Biochemist: The target is a DUF736 domain-containing protein from an unclassified Bosea, possibly just one domain of it.

Target sequence: MIDIGSFQQSGDGYVGTLTTLSTTAELTFEPFERQSDKAPDFRILHAGREVGGAWRRQSKAGVAFLSVAIQDPSFPCPVRAALFQPRTPKSKSWPLVWDRSGTRD

Starting minibinder, 70 residues: SKEGERAYKKAIAKFEEKKAKAKTESEKEKAFISLYQFAVQQFFPGGGPAIDEKLFDDFMDPLLAWRNSD

The predicted pose of the binder on its target:
Amino acid sequence: MIDIGSFQQSGDGYVGTLTTLSTTAELTFEPFERQSDKAPDFRILHAGREVGGAWRRQSKAGVAFLSVAIQDPSFPCPVRAALFQPRTPKSKSWPLVWDRSGTRD
Amino acid sequence: SKEGERAYKKAIAKFEEKKAKAKTESEKEKAFISLYQFAVQQFFPGGGPAIDEKLFDDFMDPLLAWRNSD
Repeated sequence: MIDIGSFQQSGDGYVGTLTTLSTTAELTFEPFERQSDKAPDFRILHAGREVGGAWRRQSKAGVAFLSVAIQDPSFPCPVRAALFQPRTPKSKSWPLVWDRSGTRD
Repeated sequence: SKEGERAYKKAIAKFEEKKAKAKTESEKEKAFISLYQFAVQQFFPGGGPAIDEKLFDDFMDPLLAWRNSD
């Protein structure tokens, strides 16, 4: 069970680092106005290029997290993950948790 | 569905087990991450489509509420 990134709020979006055994990349979650129910709430940028998207998930308690999908030609399959809120207000780190549903196996 | 109900029961049982054992905030966060990943394994077997997305969301509600509680 691997935490594959750490993000901080930056304006209305997030900035942070995706870290795996073979990859370290600075990513930006940039909000944009959705044009459809299927469009993401954020686009994910690496060096100014779109590499994925994120969708807000809501619960009955009003607690939200982001469902994340990232694609790159070097990945054997798309990376799926969840971005969760910091557990405490003093922690500004939003953990990115790898979601096995997005892998082939 | 029956598969969804089985996944839900497994996720709830695991949730109660880890919730009872987590005494510190660090243990609680580790348990939360483990429970999320366990639920994904149950509801999205083999990385495929959800067997019951509604029941997955029904599980995620109390899990997220617990994570954010004192």

How does this design sit?

Structural biologist: Mainly on its second and third helices. From helix 2, Phe32, Ile33, Tyr36 and Gln37 cover the target's strand residues Ala82, Phe84 and Val97. From helix 3, Leu64 rests on the target's Val63, Phe65 and Phe84. The loop between those helices approaches the target's tail at Ser101, and salt bridges reach the target's Arg57 and Arg87. All structures and outcomes here are computed, with no assay behind them. Each variant is compared with the reference, the best design so far.

Biochemist: Take Q37R/K54E. Gln37 lies against the target's Val97 and hydrogen-bonds to its Trp98 backbone, while Lys54 has no steady partner. Does this sacrifice binding strength?

Structural biologist: No, predicted strength is preserved, and the reference stays. Arg37 keeps those contacts and also leans on Trp98, while Glu54 remains free. Arginine's long stem and polar tip probably do glutamine's job.

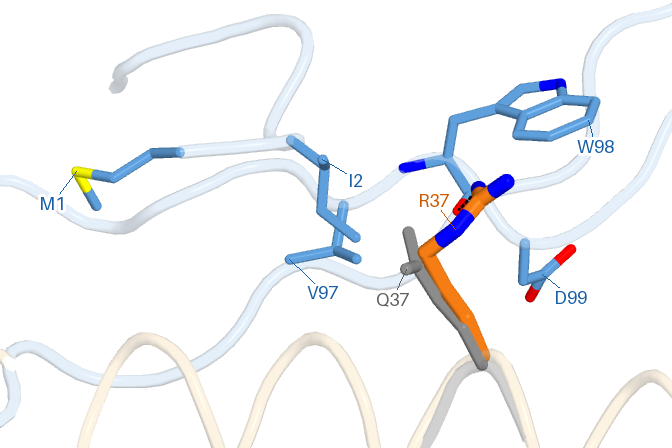
Q37R near the target's Val97 and Trp98, with the old side chain gray, the new one orange and target residues blue. Each close-up shows one of several predicted models, with close polar atoms joined by dashes; the text follows the consensus of the predictions, so the two can differ.

Biochemist: In the loop, Gly46 grazes the target's Arg104. With G46N, does the binder become less sticky?

Structural biologist: No, it is predicted to be about equally sticky, so the reference stands. Asn46 only brushes the target's Ser101, apparently too lightly to matter.

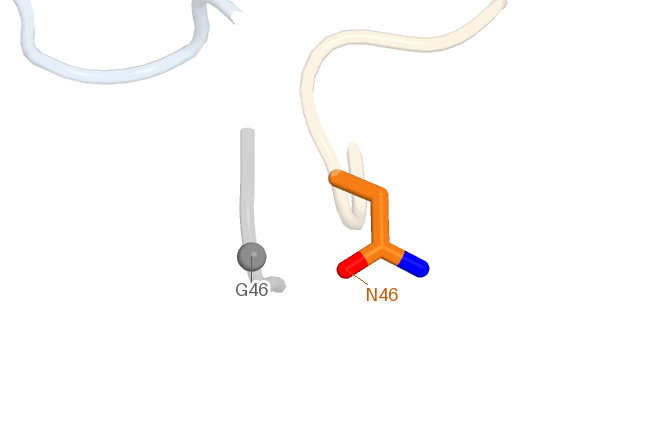
G46N, with no target residue close enough to be drawn.

Biochemist: Phe32 sits on the target's Phe84, and Phe44 on its Ser101. Does F32E/F44R leave binding unchanged?

Structural biologist: No, predicted binding drops sharply, and no reliable pose emerges. Placing a carboxylate against an aromatic ring is a plausible cause, but either substitution could be responsible.

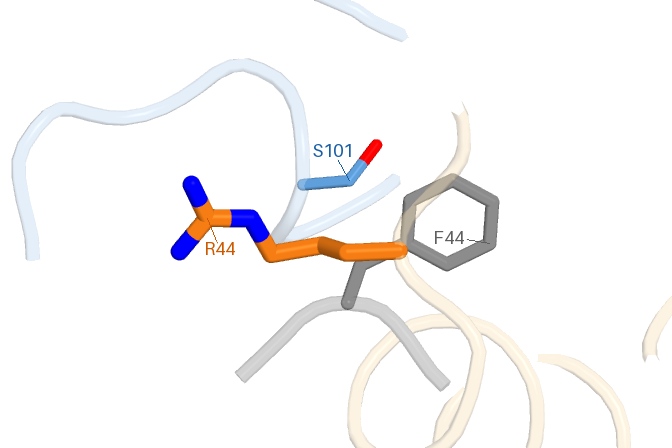
F44R beside the target's Ser101, laid onto the reference pose.

Biochemist: In helix 2, Ser26 makes no lasting contact, and Val40 meets the target's Asp99 and Ser101. What would you expect S26E/V40T to do?

Structural biologist: Strengthen predicted binding greatly, making this the reference. Glu26 has no partner, while Thr40 stays against Asp99 and hydrogen-bonds to the target's Arg100 backbone. The binder's Gln41 and Phe44 also gain hydrogen bonds to the target's Thr103 and Gly102. A hydroxyl on a valine-sized side chain may suit this polar tail, though the substitutions are not separated.

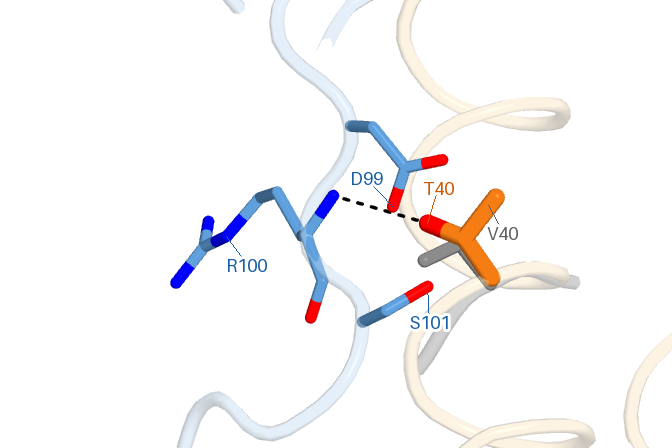
V40T with the target's Asp99, Arg100 and Ser101.

Biochemist: Tyr36 covers the target's Ala82, Phe84 and Val97 and hydrogen-bonds to its Asp99. What would you anticipate from Y36R?

Structural biologist: A steep predicted decline, without a dependable pose. Arginine could in principle pair with Asp99, but probably cannot replace a ring on that nonpolar surface.

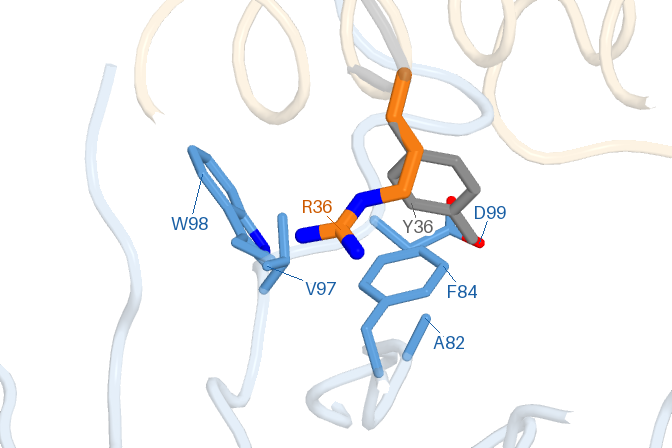
Y36R laid onto the reference pose, near the target's Ala82, Phe84, Val97 and Asp99.

Biochemist: Arg67, in helix 3, hydrogen-bonds to the target's Gln85 backbone and lies along its Arg87, to which its own backbone bonds. Up, down or flat after R67Y?

Structural biologist: Far down in the prediction, with the binder's placement uncertain. A rigid tyrosine presumably lacks arginine's flexible reach to the backbone of that target loop.

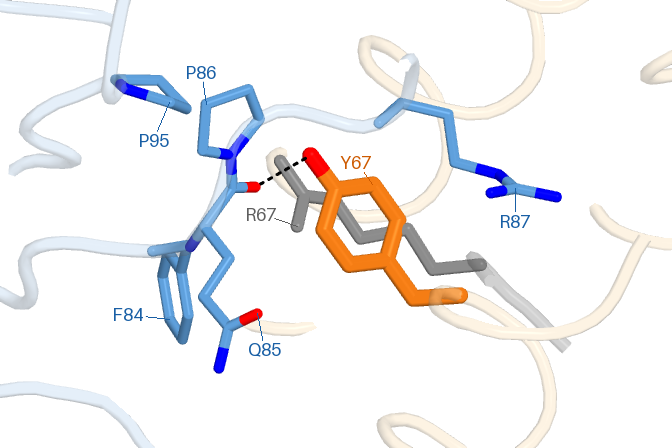
R67Y near the target's Gln85, Pro86 and Arg87.

Biochemist: Glu29 just brushes the target's Arg87 and Pro95, and Phe32 rests on its Phe84. Does E29Q/F32V cost binding strength?

Structural biologist: Yes, a great deal of predicted strength, and no pose is convincing. Valine may be too short to reach Phe84, although losing a negative charge near Arg87 could also matter.

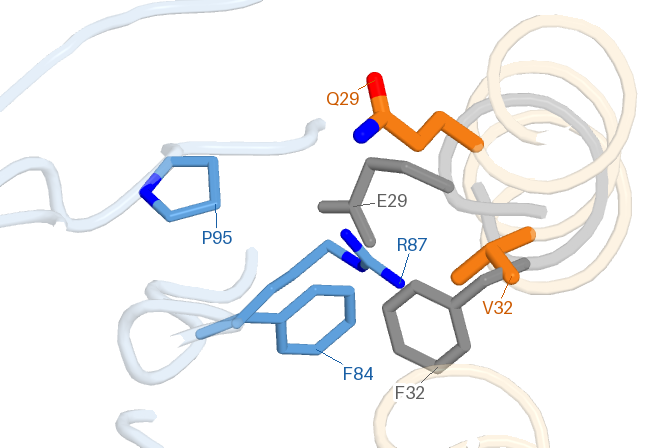
E29Q/F32V with the target's Phe84, Arg87 and Pro95.

Biochemist: E29L/F32L replaces those same residues, facing the target's Arg87 and Phe84, with leucines. Is the binder less sticky?

Structural biologist: Yes, much less sticky by prediction, again with no trustworthy pose. Hydrophobicity alone may not replace ring-to-ring contact, but Phe32 has never changed by itself, so that remains an inference.

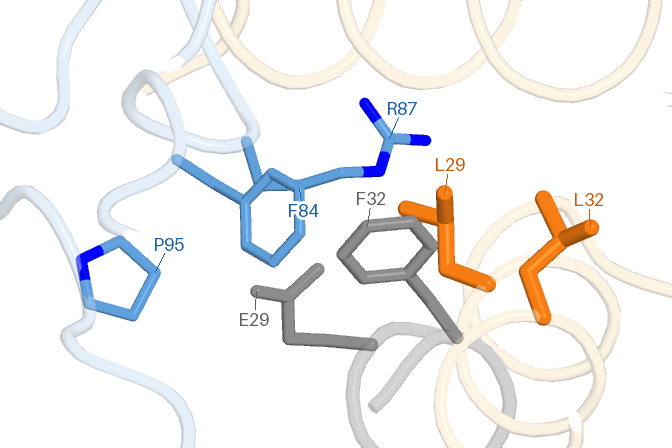
E29L/F32L laid onto the reference pose, near the target's Phe84, Arg87 and Pro95.

Biochemist: Lys30 has no steady partner, while Phe44 touches the target's Ser101 and pairs backbones with its Gly102. Does K30E/F44Y leave binding as it is?

Structural biologist: Yes, predicted binding is essentially unchanged, and the reference holds. Glu30 reaches the target's Met1, and Tyr44 keeps phenylalanine's contacts, so the added hydroxyl seems to contribute little.

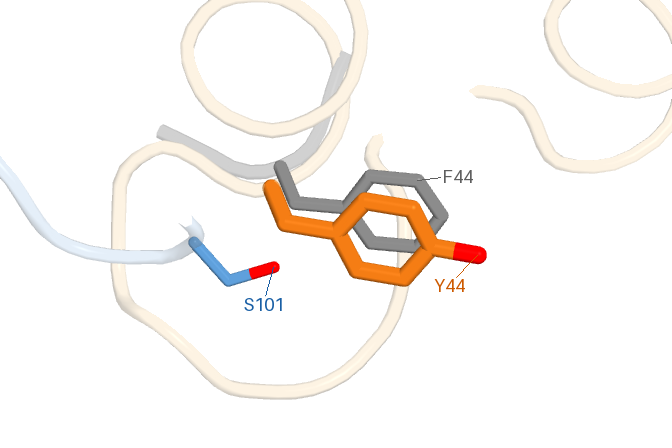
F44Y beside the target's Ser101.

Biochemist: The loop's Gly47 lightly touches the target's Ser101 and Gly102, and Asn68 in helix 3 grazes its Val63. What should G47S/N68D do?

Structural biologist: Weaken predicted binding severely, leaving no credible pose. Such faint contacts don't explain it. The loop may need glycine's flexibility, or aspartate may be unwelcome beside Val63.

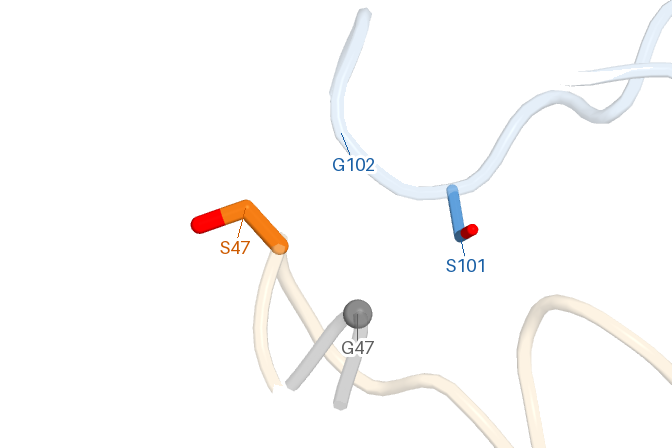
G47S near the target's Ser101 and Gly102.

Biochemist: Glu25 forms a salt bridge with the target's Arg87, and Asp58 with its Lys60. What outcome do you anticipate for E25K/D58E?

Structural biologist: A large predicted decline. Neither new residue finds a steady partner, and fresh bridges from the binder's Glu29 to Arg87 and its Glu53 to the target's Arg57 don't compensate. Lysine probably repels Arg87, while the longer Glu58 may fit Lys60 poorly.

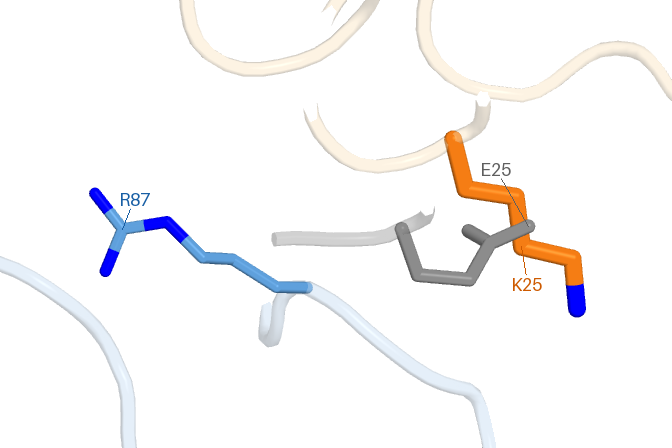
E25K near the target's Arg87.

Biochemist: Consider E29L/Y36W. Glu29 skims the target's Arg87 and Pro95, and Tyr36 spans its nonpolar patch and bonds to its Asp99. Up, down or flat?

Structural biologist: Down, by a wide predicted margin, with no reliable pose. Tryptophan is bulkier and lacks tyrosine's hydroxyl, which could spoil the fit, but E29L may share the blame.

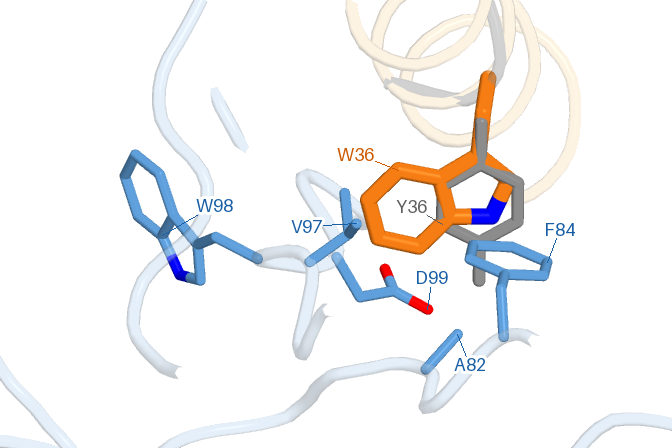
Y36W laid onto the reference pose, near the target's Ala82, Phe84, Val97 and Asp99.

Biochemist: In the loop, Phe44 meets the target's Ser101 and Gly102, while Ile51 has no regular contact. Does F44N/I51P sacrifice strength?

Structural biologist: No, predicted strength improves, and this becomes the reference. Asn44 retains those contacts and adds a hydrogen bond to Ser101. Elsewhere, the binder's Gln41 bonds to the target's Thr103 backbone, and its Met60 settles on the target's Phe84. An amide plausibly suits serine, while Pro51, without a steady contact, might stiffen the loop. Either could supply the gain.

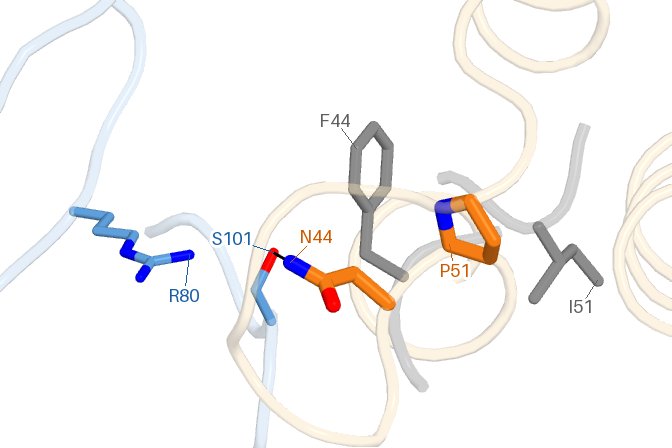
F44N/I51P with the target's Arg80 and Ser101.

Biochemist: Pro45 skims the target's Gly102 and Thr103, and Leu64 nestles against its Val63, Phe65 and Phe84. Does P45A/L64G make the binder less sticky?

Structural biologist: Yes, far less in the prediction, and the pose is unresolved. Glycine removes a hydrophobic anchor and tends to destabilize helices, though losing proline could hurt too.

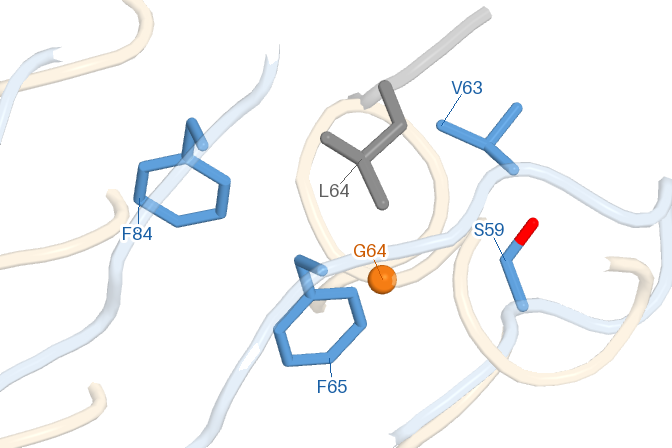
L64G laid onto the reference pose, near the target's Val63, Phe65 and Phe84.

Biochemist: Glu25 pairs with the target's Arg87, and Gly47 grazes its Ser101 and Gly102. Is binding unchanged with E25F/G47L?

Structural biologist: No, predicted binding goes down. Phe25 lies against the target's Arg87 and Thr88, and Leu47 reaches its Trp55, Ser67 and Ala69. However, the salt bridge disappears, as do the binder's Asn44 backbone pairing with Gly102 and its Asp61 bond to the target's Ala61. The added packing apparently cannot repay the disturbed polar contacts.

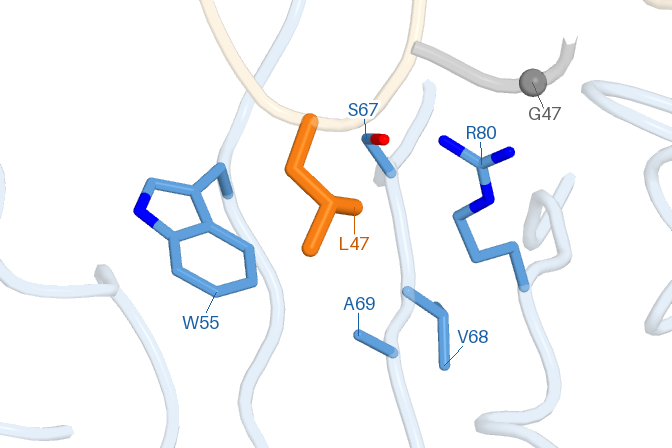
G47L near the target's Trp55, Ser67 and Ala69, with the old binder laid onto the new pose.

Biochemist: Tyr36 still covers the target's Ala82, Phe84 and Val97 and bonds to its Asp99. What would you expect of Y36H?

Structural biologist: Much weaker predicted binding, with no settled pose. Histidine's smaller, more polar ring probably cannot both cover the patch and reach Asp99.

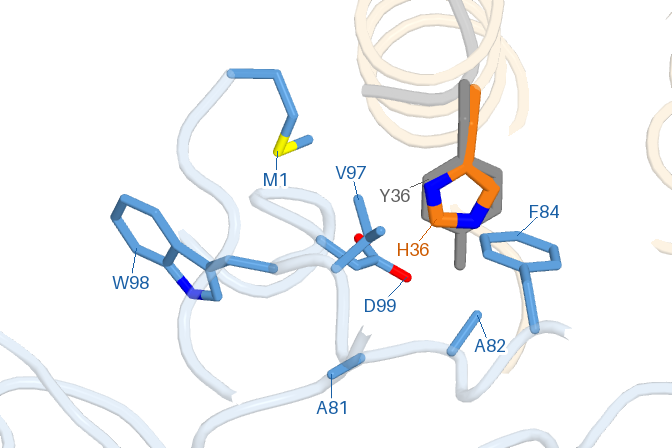
Y36H among the target's Ala82, Phe84, Val97 and Asp99.

Biochemist: Pro45 makes only glancing contact with the target's Gly102 and Thr103. What do you anticipate from P45K?

Structural biologist: A large predicted decline. Lys45 gains a salt bridge with the target's Asp105, but the binder's Gln41 loses its bond to the Thr103 backbone. Proline may hold the loop in a shape worth more than an exposed charge pair.

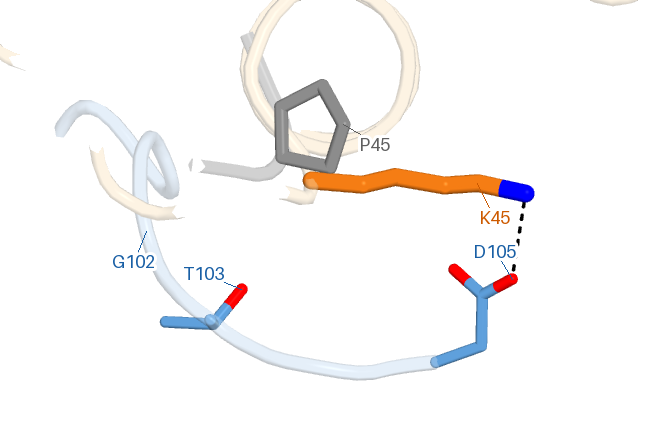
P45K with the target's Gly102, Thr103 and Asp105.

Biochemist: In the current reference, Gly46 just brushes the target's Gly102. Up, down or flat after G46N?

Structural biologist: Up in the prediction, making this the reference. Asn46 also only brushes Gly102, so contacts don't explain the gain. Asparagine tolerates many glycine-like turn conformations and may suit the remodelled loop. Since it was neutral in the starting design, its effect seems to depend on context.

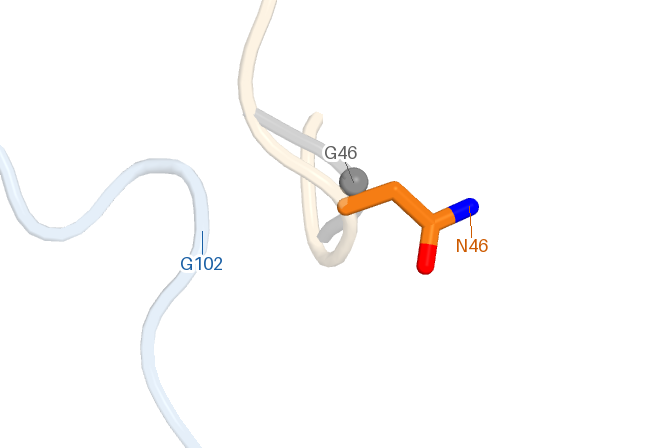
G46N beside the target's Gly102.

Biochemist: Which design is best overall?

Structural biologist: That one, carrying S26E/V40T/F44N/G46N/I51P. Its predicted binding is far better than the starting design's, and its interface is modelled with confidence.

Final sequence: SKEGERAYKKAIAKFEEKKAKAKTEEEKEKAFISLYQFATQQFNPNGGPAPDEKLFDDFMDPLLAWRNSD

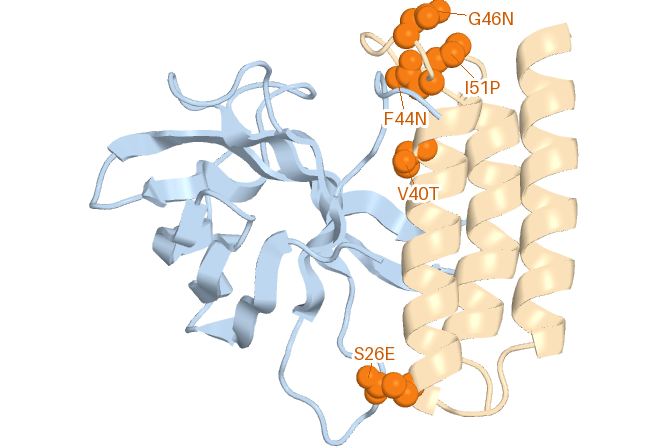
The final complex, with the target pale blue, the binder pale orange and side chains that differ from the start as orange spheres.

Biochemist: So what does this target want from a binder?

Structural biologist: The predictions favor a hydrophobic center with polar edges. Tyr36 has the clearest support, covering the target's Ala82, Phe84 and Val97 while bonding to its Asp99. Phe32 and Leu64 appear to supply the aromatic and aliphatic packing around the target's Phe84, though neither is varied alone. Arg67 is favored for reaching the target's Gln85 backbone.

Along the target's tail, the predictions favor hydrogen-bonding side chains, as in the binder's Thr40, Gln41 and Asn44, followed by a loop with Pro45, Asn46 and probably Gly47. Acidic residues suit the basic rim, where the binder's Asp57 and Asp58 pair with the target's Arg57 and Lys60. Glu25 and Glu29 seem worth keeping on the side facing the target's Arg87, although the final model shows no salt bridge there.

The predictions argue against replacing the central aromatics, stripping Leu64 of its side chain, facing Arg87 with lysine, or trading the loop's proline and hydrogen bonds for an isolated new contact.